The binder covers a glutamate-rich surface on a flavin reductase-like domain-containing protein, where the end of a helix meets neighbouring strands and loops. It is a nanobody that reaches this surface through its CDR2 and CDR3 loops. All structures and outcomes here are computed, and no binding has been measured.

Target sequence: MAFISTVSGEGIRNIAPYSCLMPILRPFDLICVASAKMRDTYVNIMETEEFVINLPGADMVEKVIPTASHVPPEIDEFELAGLEEKPSAKVTVPGIRGCYAWMECELHRIYEDTYMEVPYLLIVGKVVHLEVDDRIYNRNDGSWDTEAARPLMMVESDRGMHFCTVTDLKYFEPYGAMFPDGKDPLSWMYKEESP

Starting nanobody: QVQLQESGGGLEQAGDSLRLSCAASGLTVSDYAMGWFRQAPGKEREFVAYIRPVTGKTYYTNSVKGRFTISRDNAKNTVYLQMNSLKPEDTAVYYCARAIYRAGLRSPENYDYWGQGTQVTVSS

Modelled complex:
Amino acid sequence: MAFISTVSGEGIRNIAPYSCLMPILRPFDLICVASAKMRDTYVNIMETEEFVINLPGADMVEKVIPTASHVPPEIDEFELAGLEEKPSAKVTVPGIRGCYAWMECELHRIYEDTYMEVPYLLIVGKVVHLEVDDRIYNRNDGSWDTEAARPLMMVESDRGMHFCTVTDLKYFEPYGAMFPDGKDPLSWMYKEESP
Amino acid sequence: QVQLQESGGGLEQAGDSLRLSCAASGLTVSDYAMGWFRQAPGKEREFVAYIRPVTGKTYYTNSVKGRFTISRDNAKNTVYLQMNSLKPEDTAVYYCARAIYRAGLRSPENYDYWGQGTQVTVSS
């Protein structure tokens, strides 16, 4: 799961949690977020065409409820949740300090449709900048220490919604053998937890 | 090679209307935020309007709101500036530009390709 930060056309900062996000096409730099219509996240993206996907560790689980709250759009979600901003490199929208990775996105496309008379959105972003916390990133080989990052995950079970983290990682080897030349052309952008 | 070519400038009377065109080649105008800027003699280049690529939302400097309209025709790969109710203070060279990203679109530093400009002169 991720926190998506946005800024309104009036400069009001917003944060909302999203569990329905996926890379669209590997090795490309597109990521999709499924969203209900009538969210401040969507309104802000329509105004600015920018957003940041913040990847929180499990230590941030207590921030889910404050950032999921239905509050008036003039309320600054960073202040409400007690979160500090992290300046972004390529977009105006700030990231959330204390996450383990940040994807700065520009809006690529929105798909809107209805199901059972309920509107839904697929928001596609192009990742224009990826930043990873130095404590989890290995500069020698470009790998991420995913177990040290402790990605915040949300799962549904017969007992309702649960938060957890990743353990017992299984290495897929040889991954490069899936490509004709043995190499993923965007390998520095390709991670299990990011698009 | 990316090129932006403005046209449609000229001498007008106050209260008249004029439409500027910006024909693009080597880029698709619907992939980028596109902007109009103007420069009066002895002044710095100033923001006039921009249009966002995905949503088509438009933004204007305060002095032109309600009088000027930025638009685009994707089939012709062309950006327009419709200028109504012209005033003598609208006299300037008008430039079309392409933004690098979608941040800071009121600042000329965030645009990486520029047309050569078209002169608009408004007499009282």

Residues are numbered sequentially along each chain, without an antibody numbering scheme. Each round mutates the best design so far, called the incumbent, and is judged against it. All mutations are in the binder.

Round 1. What does Lys57Phe do to the interaction with the target?

Prediction: It tightens the interaction, and the variant becomes the incumbent. In CDR2, Lys57 lies against the target's Met46 and Glu47, whereas phenylalanine touches only Glu47. The binder's Arg102 gains contact with target Glu50, but its Tyr59 loses a hydrogen bond to the Glu47 backbone and its Tyr101 eases off Glu106. These mixed changes do not clearly explain the gain.

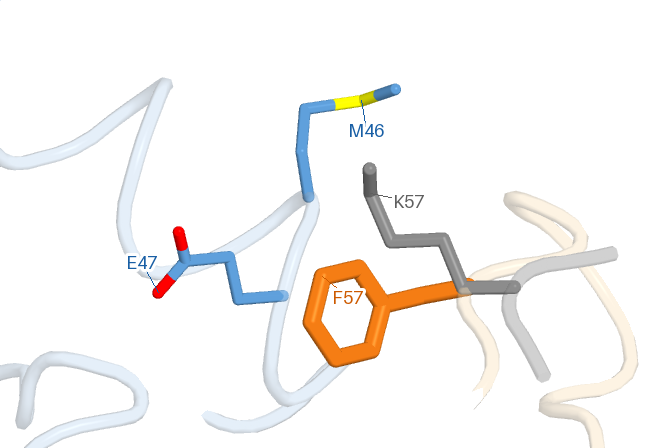
Lys57Phe beside target Met46 and Glu47, with the old side chain gray, the new one orange and target residues blue. Only one of the repeated predictions is pictured each time, with dashes for its possible hydrogen bonds; some don't hold up in repeat predictions, and the text doesn't count them.

Round 2. Would Phe57Tyr with Ala103Val be a gain or a loss for binding?

Prediction: A large loss, with no reliable placement on the target, so the incumbent stays. Phe57 rests on target Glu47, while Ala103 in CDR3 touches target Val91 and hydrogen-bonds through its backbone to Glu50. Branched valine may crowd that spot, but the hydroxyl added at 57 could also be responsible.

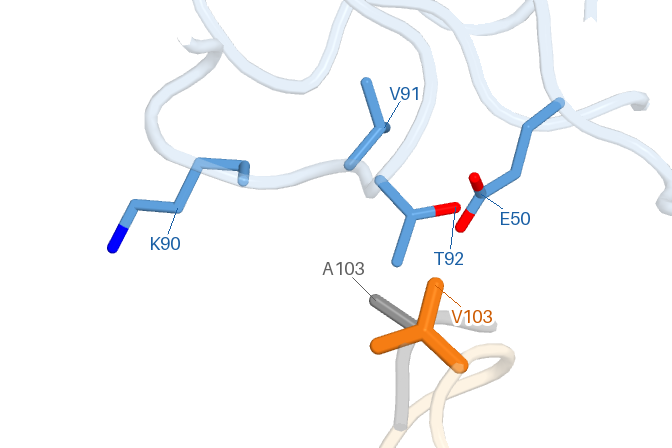
Ala103Val with target Glu50, Lys90, Val91 and Thr92.

Round 3. Should Pro53Lys and Thr55Lys go forward together in affinity maturation?

Prediction: No; they seem to undermine binding severely, leaving no dependable pose. Both CDR2 residues lie against target Glu49. Thr55 also hydrogen-bonds to it through side chain and backbone, and to the backbone of target Met46. Lysines look attractive beside a glutamate, but these remove both a loop-stiffening proline and a short hydrogen-bonding side chain. Either change could be the cause.

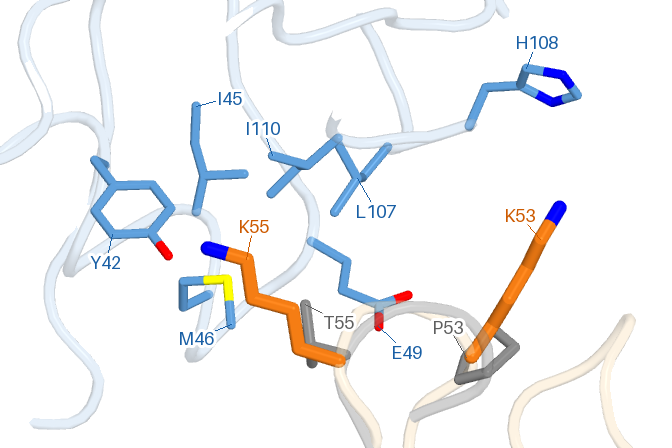
Pro53Lys and Thr55Lys, overlaid on the earlier pose, near target Met46, Glu49 and Leu107.

Round 4. Is the Ser107Arg variant likely to gain or lose affinity?

Prediction: Likely to lose affinity, so it is dropped. Neither serine nor arginine at this CDR3 position keeps up a contact with the target. Yet the binder's Arg102 loses its salt bridge to target Glu106, and its Ala103 leaves Val91. The effect is probably indirect, perhaps through the shape of the loop.

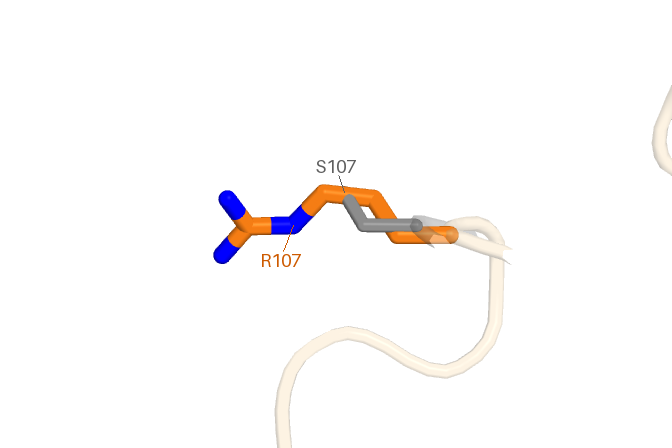
Ser107Arg, with no target residue near enough to be drawn.

Round 5. Does Arg52Lys make this a better or a worse binder?

Prediction: A far worse binder, which cannot be docked with confidence and is set aside. Arg52 in CDR2 hydrogen-bonds to the backbone of target Glu47 and Thr48 at the helix end, and lies along Thr48 and Glu49. Lysine keeps the charge but replaces a broad, flat guanidinium group with a compact amine. Positive charge alone is apparently not enough here.

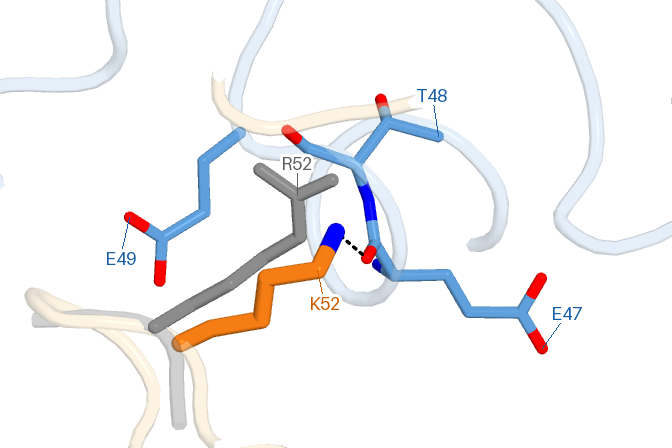
Arg52Lys with target Glu47, Thr48 and Glu49.

Round 6. How does Arg102Tyr affect the interaction?

Prediction: It loosens the interaction greatly, no credible pose emerges, and the incumbent stands. Arg102 in CDR3 forms salt bridges with target Glu49 and Glu106, touches Glu50 and hydrogen-bonds to the Leu107 backbone. Its own backbone also bonds to Glu106. A neutral ring cannot pair with the two carboxylates, which plausibly accounts for the loss.

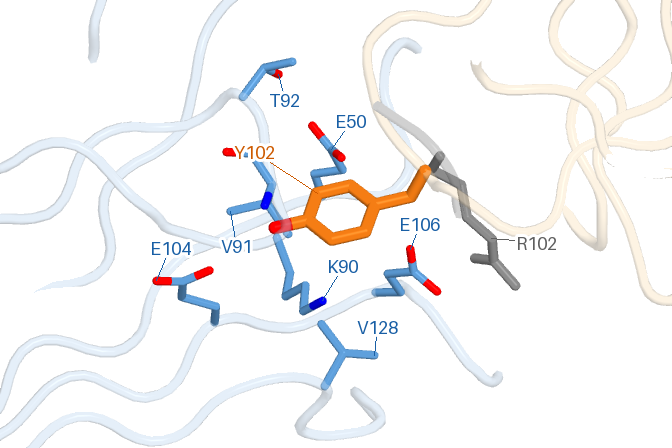
Arg102Tyr, overlaid on the earlier pose, near target Glu50, Glu106 and Val128.

Round 7. Would Val54Tyr be a gain or a loss for binding?

Prediction: A heavy loss, and the mutation is discarded. Val54 in CDR2 nestles against target Glu49, Leu107 and His108, with its backbone hydrogen-bonded to Glu49. With tyrosine, the nanobody finds no convincing position. The ring may be too large for a space that suits valine.

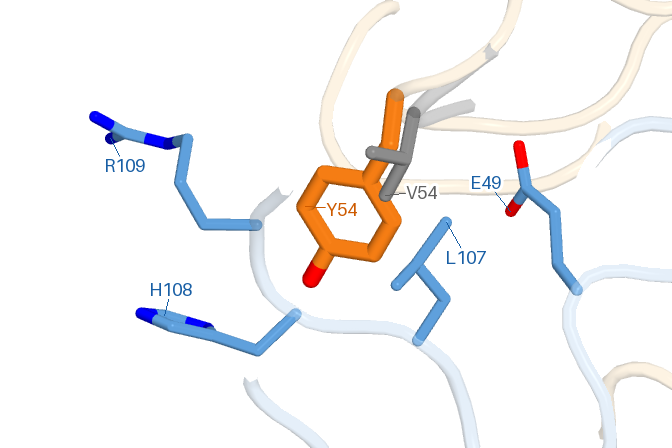
Val54Tyr, overlaid on the earlier pose, with target Glu49, Leu107, His108 and Arg109.

Round 8. Should Arg52Asn be carried forward?

Prediction: No; it seems to weaken binding sharply, and the pose becomes uncertain. Asparagine can donate hydrogen bonds, but it is much shorter than arginine. It may neither reach the backbone of target Glu47 and Thr48 nor offer enough nonpolar surface to lie along Thr48 and Glu49.

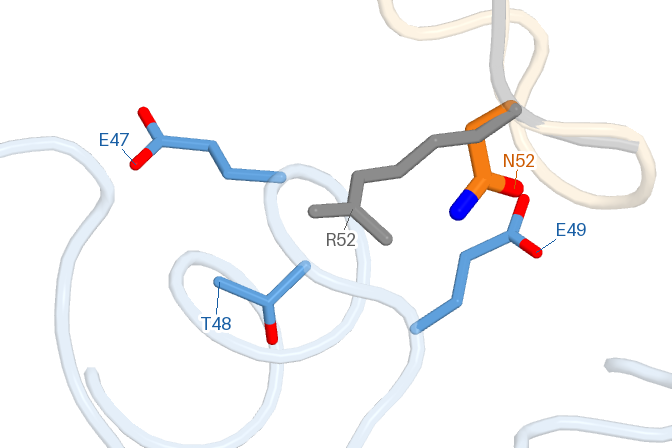
Arg52Asn, overlaid on the earlier pose, with target Glu47, Thr48 and Glu49.

Round 9. Are Ile100Asp and Tyr101Arg together likely to raise or lower affinity?

Prediction: Likely to raise it, and both join the incumbent. In CDR3, position 100 only grazes target Glu106 before and after. Tyr101 by now merely brushes target Lys90 and Glu106, whereas Arg101 forms a salt bridge with Glu106 and rests on Val128. The binder's Ala103 loses its contact with Val91. The new charge pair is an appealing explanation, though the two mutations share the credit.

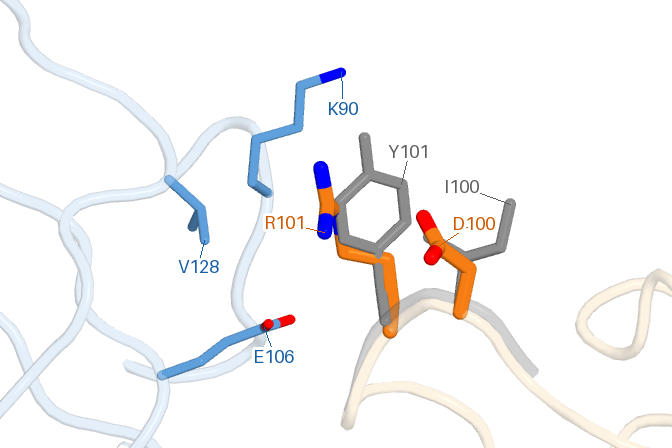
Ile100Asp and Tyr101Arg with target Lys90, Glu106 and Val128.

Round 10. Does Arg52Asn turn this new incumbent into a better or a worse binder?

Prediction: A much worse binder, again without a trustworthy pose, so arginine stays. Arg52 now lies along target Glu47, Thr48 and Glu49 and keeps both hydrogen bonds to the target backbone. The changes in CDR3 apparently cannot compensate for a short polar residue here.

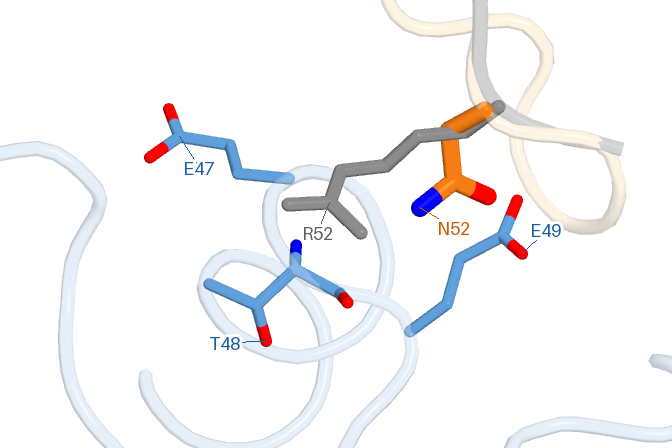
Arg52Asn in the updated design, overlaid on the earlier pose, with target Glu47, Thr48 and Glu49.

Round 11. What do Arg52Tyr and Thr55His do to the interaction?

Prediction: They loosen it drastically and are not kept. The original residues hydrogen-bond to the target stretch from Met46 to Glu49, and the variant has no well-defined docking. Two rigid rings may fit poorly against the helix end, but their effects cannot be separated.

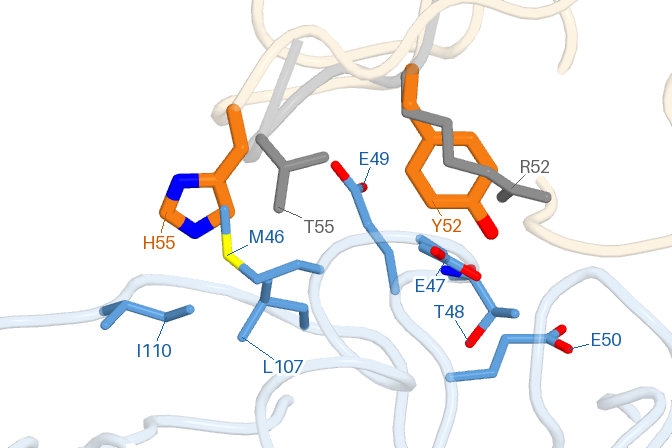
Arg52Tyr and Thr55His, overlaid on the earlier pose, near target Met46, Glu47, Thr48 and Glu49.

Round 12. With Arg101 now beside it, would Arg102Tyr be a gain or a loss?

Prediction: A large loss, leaving the incumbent in place. Arg102 pairs with target Glu49, touches Glu50 and Glu106, and bonds to the Leu107 backbone. With tyrosine the pose shifts: the new residue lies against target Tyr42, Met46, Ile110 and Glu112, hydrogen-bonding to Glu112 and, backbone to backbone, to Ile110. Meanwhile the binder loses Arg101's salt bridge, Arg52's bond to Glu47 and Val54's contact with His108. This suggests that Arg102 holds both loops in register.

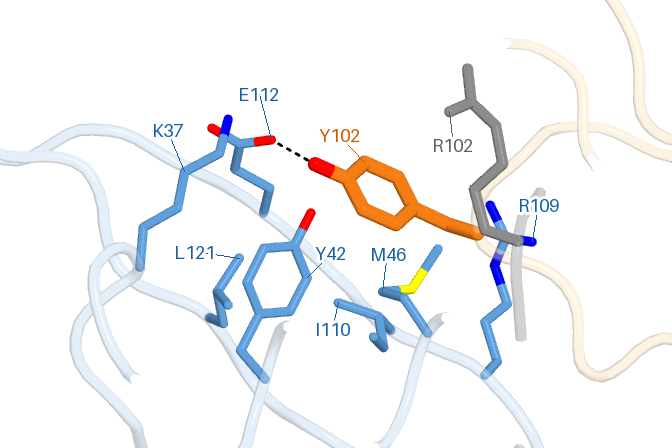
Arg102Tyr, with the two designs superimposed, near target Tyr42, Met46, Ile110 and Glu112.

Round 13. Should Arg52Leu go forward in affinity maturation?

Prediction: Optional; binding seems about the same, and the incumbent keeps arginine. Leucine still lies against target Thr48 and Glu49, but gives up the contact with Glu47 and both hydrogen bonds. The binder's Arg101 also loses its salt bridge to Glu106. Those hydrogen bonds therefore look dispensable, and a well-fitting aliphatic surface may be what counts at 52. The contacts do not explain why lysine fails to provide it.

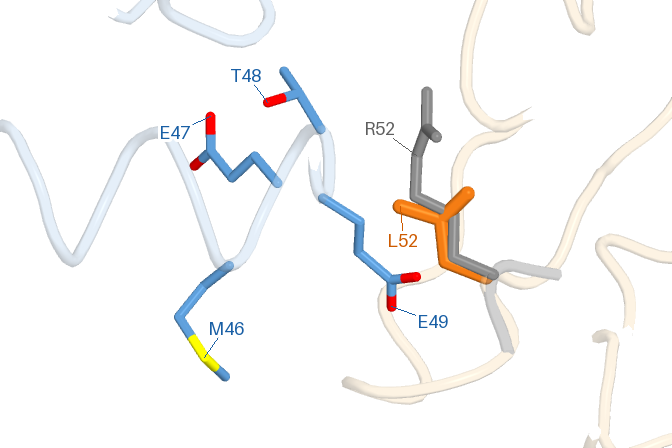
Arg52Leu with target Met46, Glu47, Thr48 and Glu49.

Round 14. Is a variant with Thr55Asn and Arg102Tyr likely to gain or lose affinity?

Prediction: Likely to lose a great deal, and it is rejected. The original residues both engage target Glu49, Thr55 by hydrogen bonds and Arg102 by a salt bridge. No reliable pose survives their replacement. Arg102Tyr alone is already very damaging in the model, so this says little about asparagine at 55.

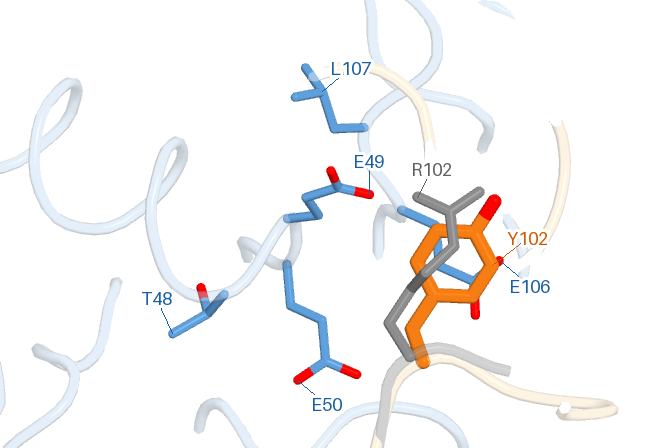
Arg102Tyr, overlaid on the earlier pose, near target Glu49, Glu50, Glu106 and Leu107.

Round 15. Do Thr55Arg and Ala103Gly make a better or a worse binder?

Prediction: A far worse binder with no settled placement, so neither is retained. Thr55 sits against target Met46 and Glu49, and Ala103 now touches target Thr92. Arginine may be too long for threonine's niche, while glycine removes a methyl group and makes CDR3 more flexible. Either could be at fault.

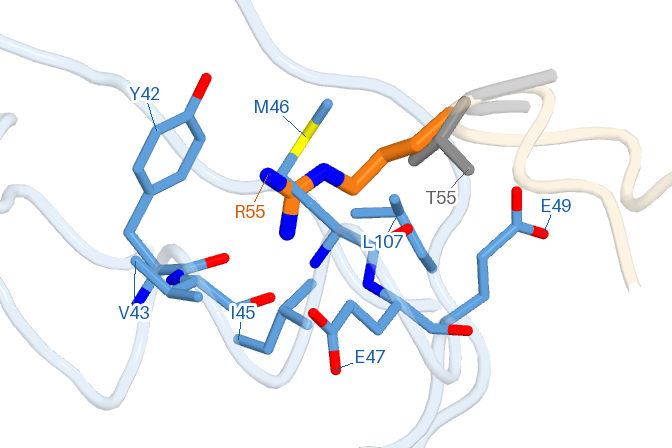
Thr55Arg, overlaid on the earlier pose, near target Met46, Glu47 and Glu49.

Round 16. How does Arg101Asn affect the interaction?

Prediction: It loosens the interaction greatly, and the incumbent is unchanged. Arg101 pairs with target Glu106 and rests on Val128. With asparagine, the nanobody docks differently and this residue only skims target Met46. Tyrosine supports the original pose without a charge, so the loss of side-chain reach may matter alongside the loss of the salt bridge.

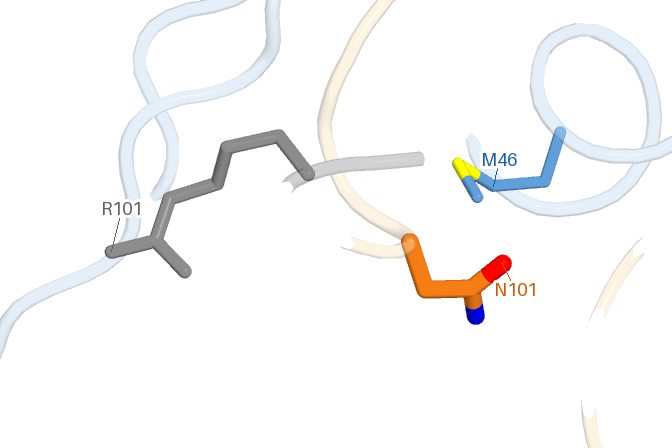
Arg101Asn, with the two designs superimposed, beside target Met46.

Round 17. Would Gly104His be a gain or a loss for binding?

Prediction: A gain, and the variant becomes the incumbent. Gly104 in CDR3 hardly reaches target Thr92, whereas histidine settles against it. The binder's Ala103 also regains contact with target Val91. The ring probably fills unused space beside this target loop, and replacing glycine may steady CDR3.

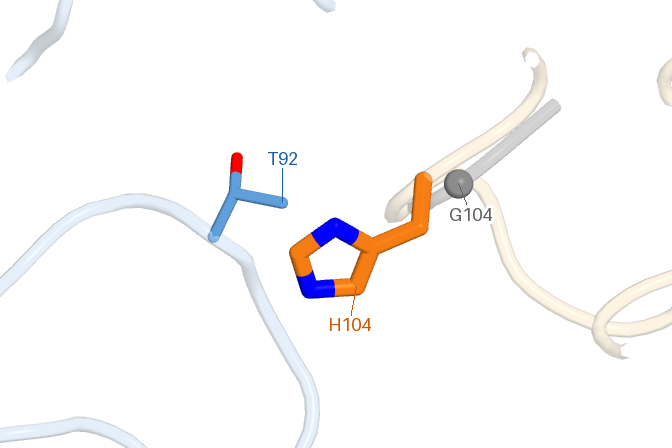
Gly104His beside target Thr92.

The best design overall carries Lys57Phe, Ile100Asp, Tyr101Arg and Gly104His. It is predicted to bind far better than the starting nanobody, although its modelled interface is only moderately confident.

Final nanobody: QVQLQESGGGLEQAGDSLRLSCAASGLTVSDYAMGWFRQAPGKEREFVAYIRPVTGFTYYTNSVKGRFTISRDNAKNTVYLQMNSLKPEDTAVYYCARADRRAHLRSPENYDYWGQGTQVTVSS

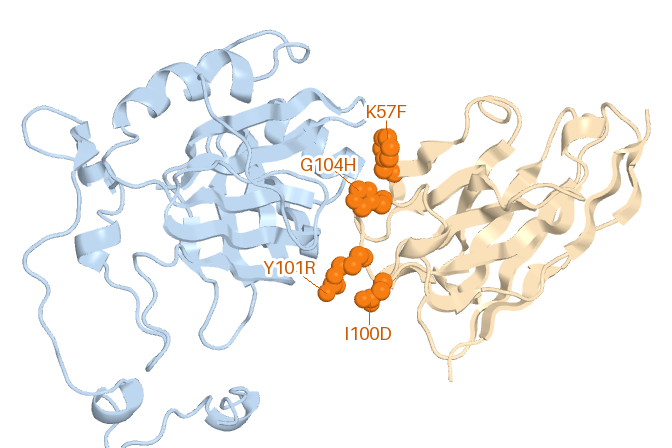
The final complex, with the target pale blue, the binder pale orange and the side chains that differ from the start as orange spheres.

For this target, the predictions favor a binder that grips Glu49 and Glu106 with both loops. In CDR3, they favor arginine at 102 to reach both glutamates, and a long residue at 101, preferably arginine, over target Glu106 and Val128. Asp100 accompanies Arg101 but is untested alone. Alanine at 103 and histidine at 104 cover target Val91 and Thr92.

In CDR2, they favor the compact run of Pro53, Val54 and Thr55 around target Glu49, although 53 and 55 are changed only in pairs of mutations. Position 52 accepts arginine or leucine along target Thr48 and Glu49, and position 57 prefers phenylalanine to lysine beside target Glu47.

The changes to avoid are lysine or asparagine at 52, tyrosine at 54 or 102, asparagine at 101 and arginine at the binder's position 107. Acidic as this surface is, the predictions favor positive charge only where the side chain fits and can reach a partner.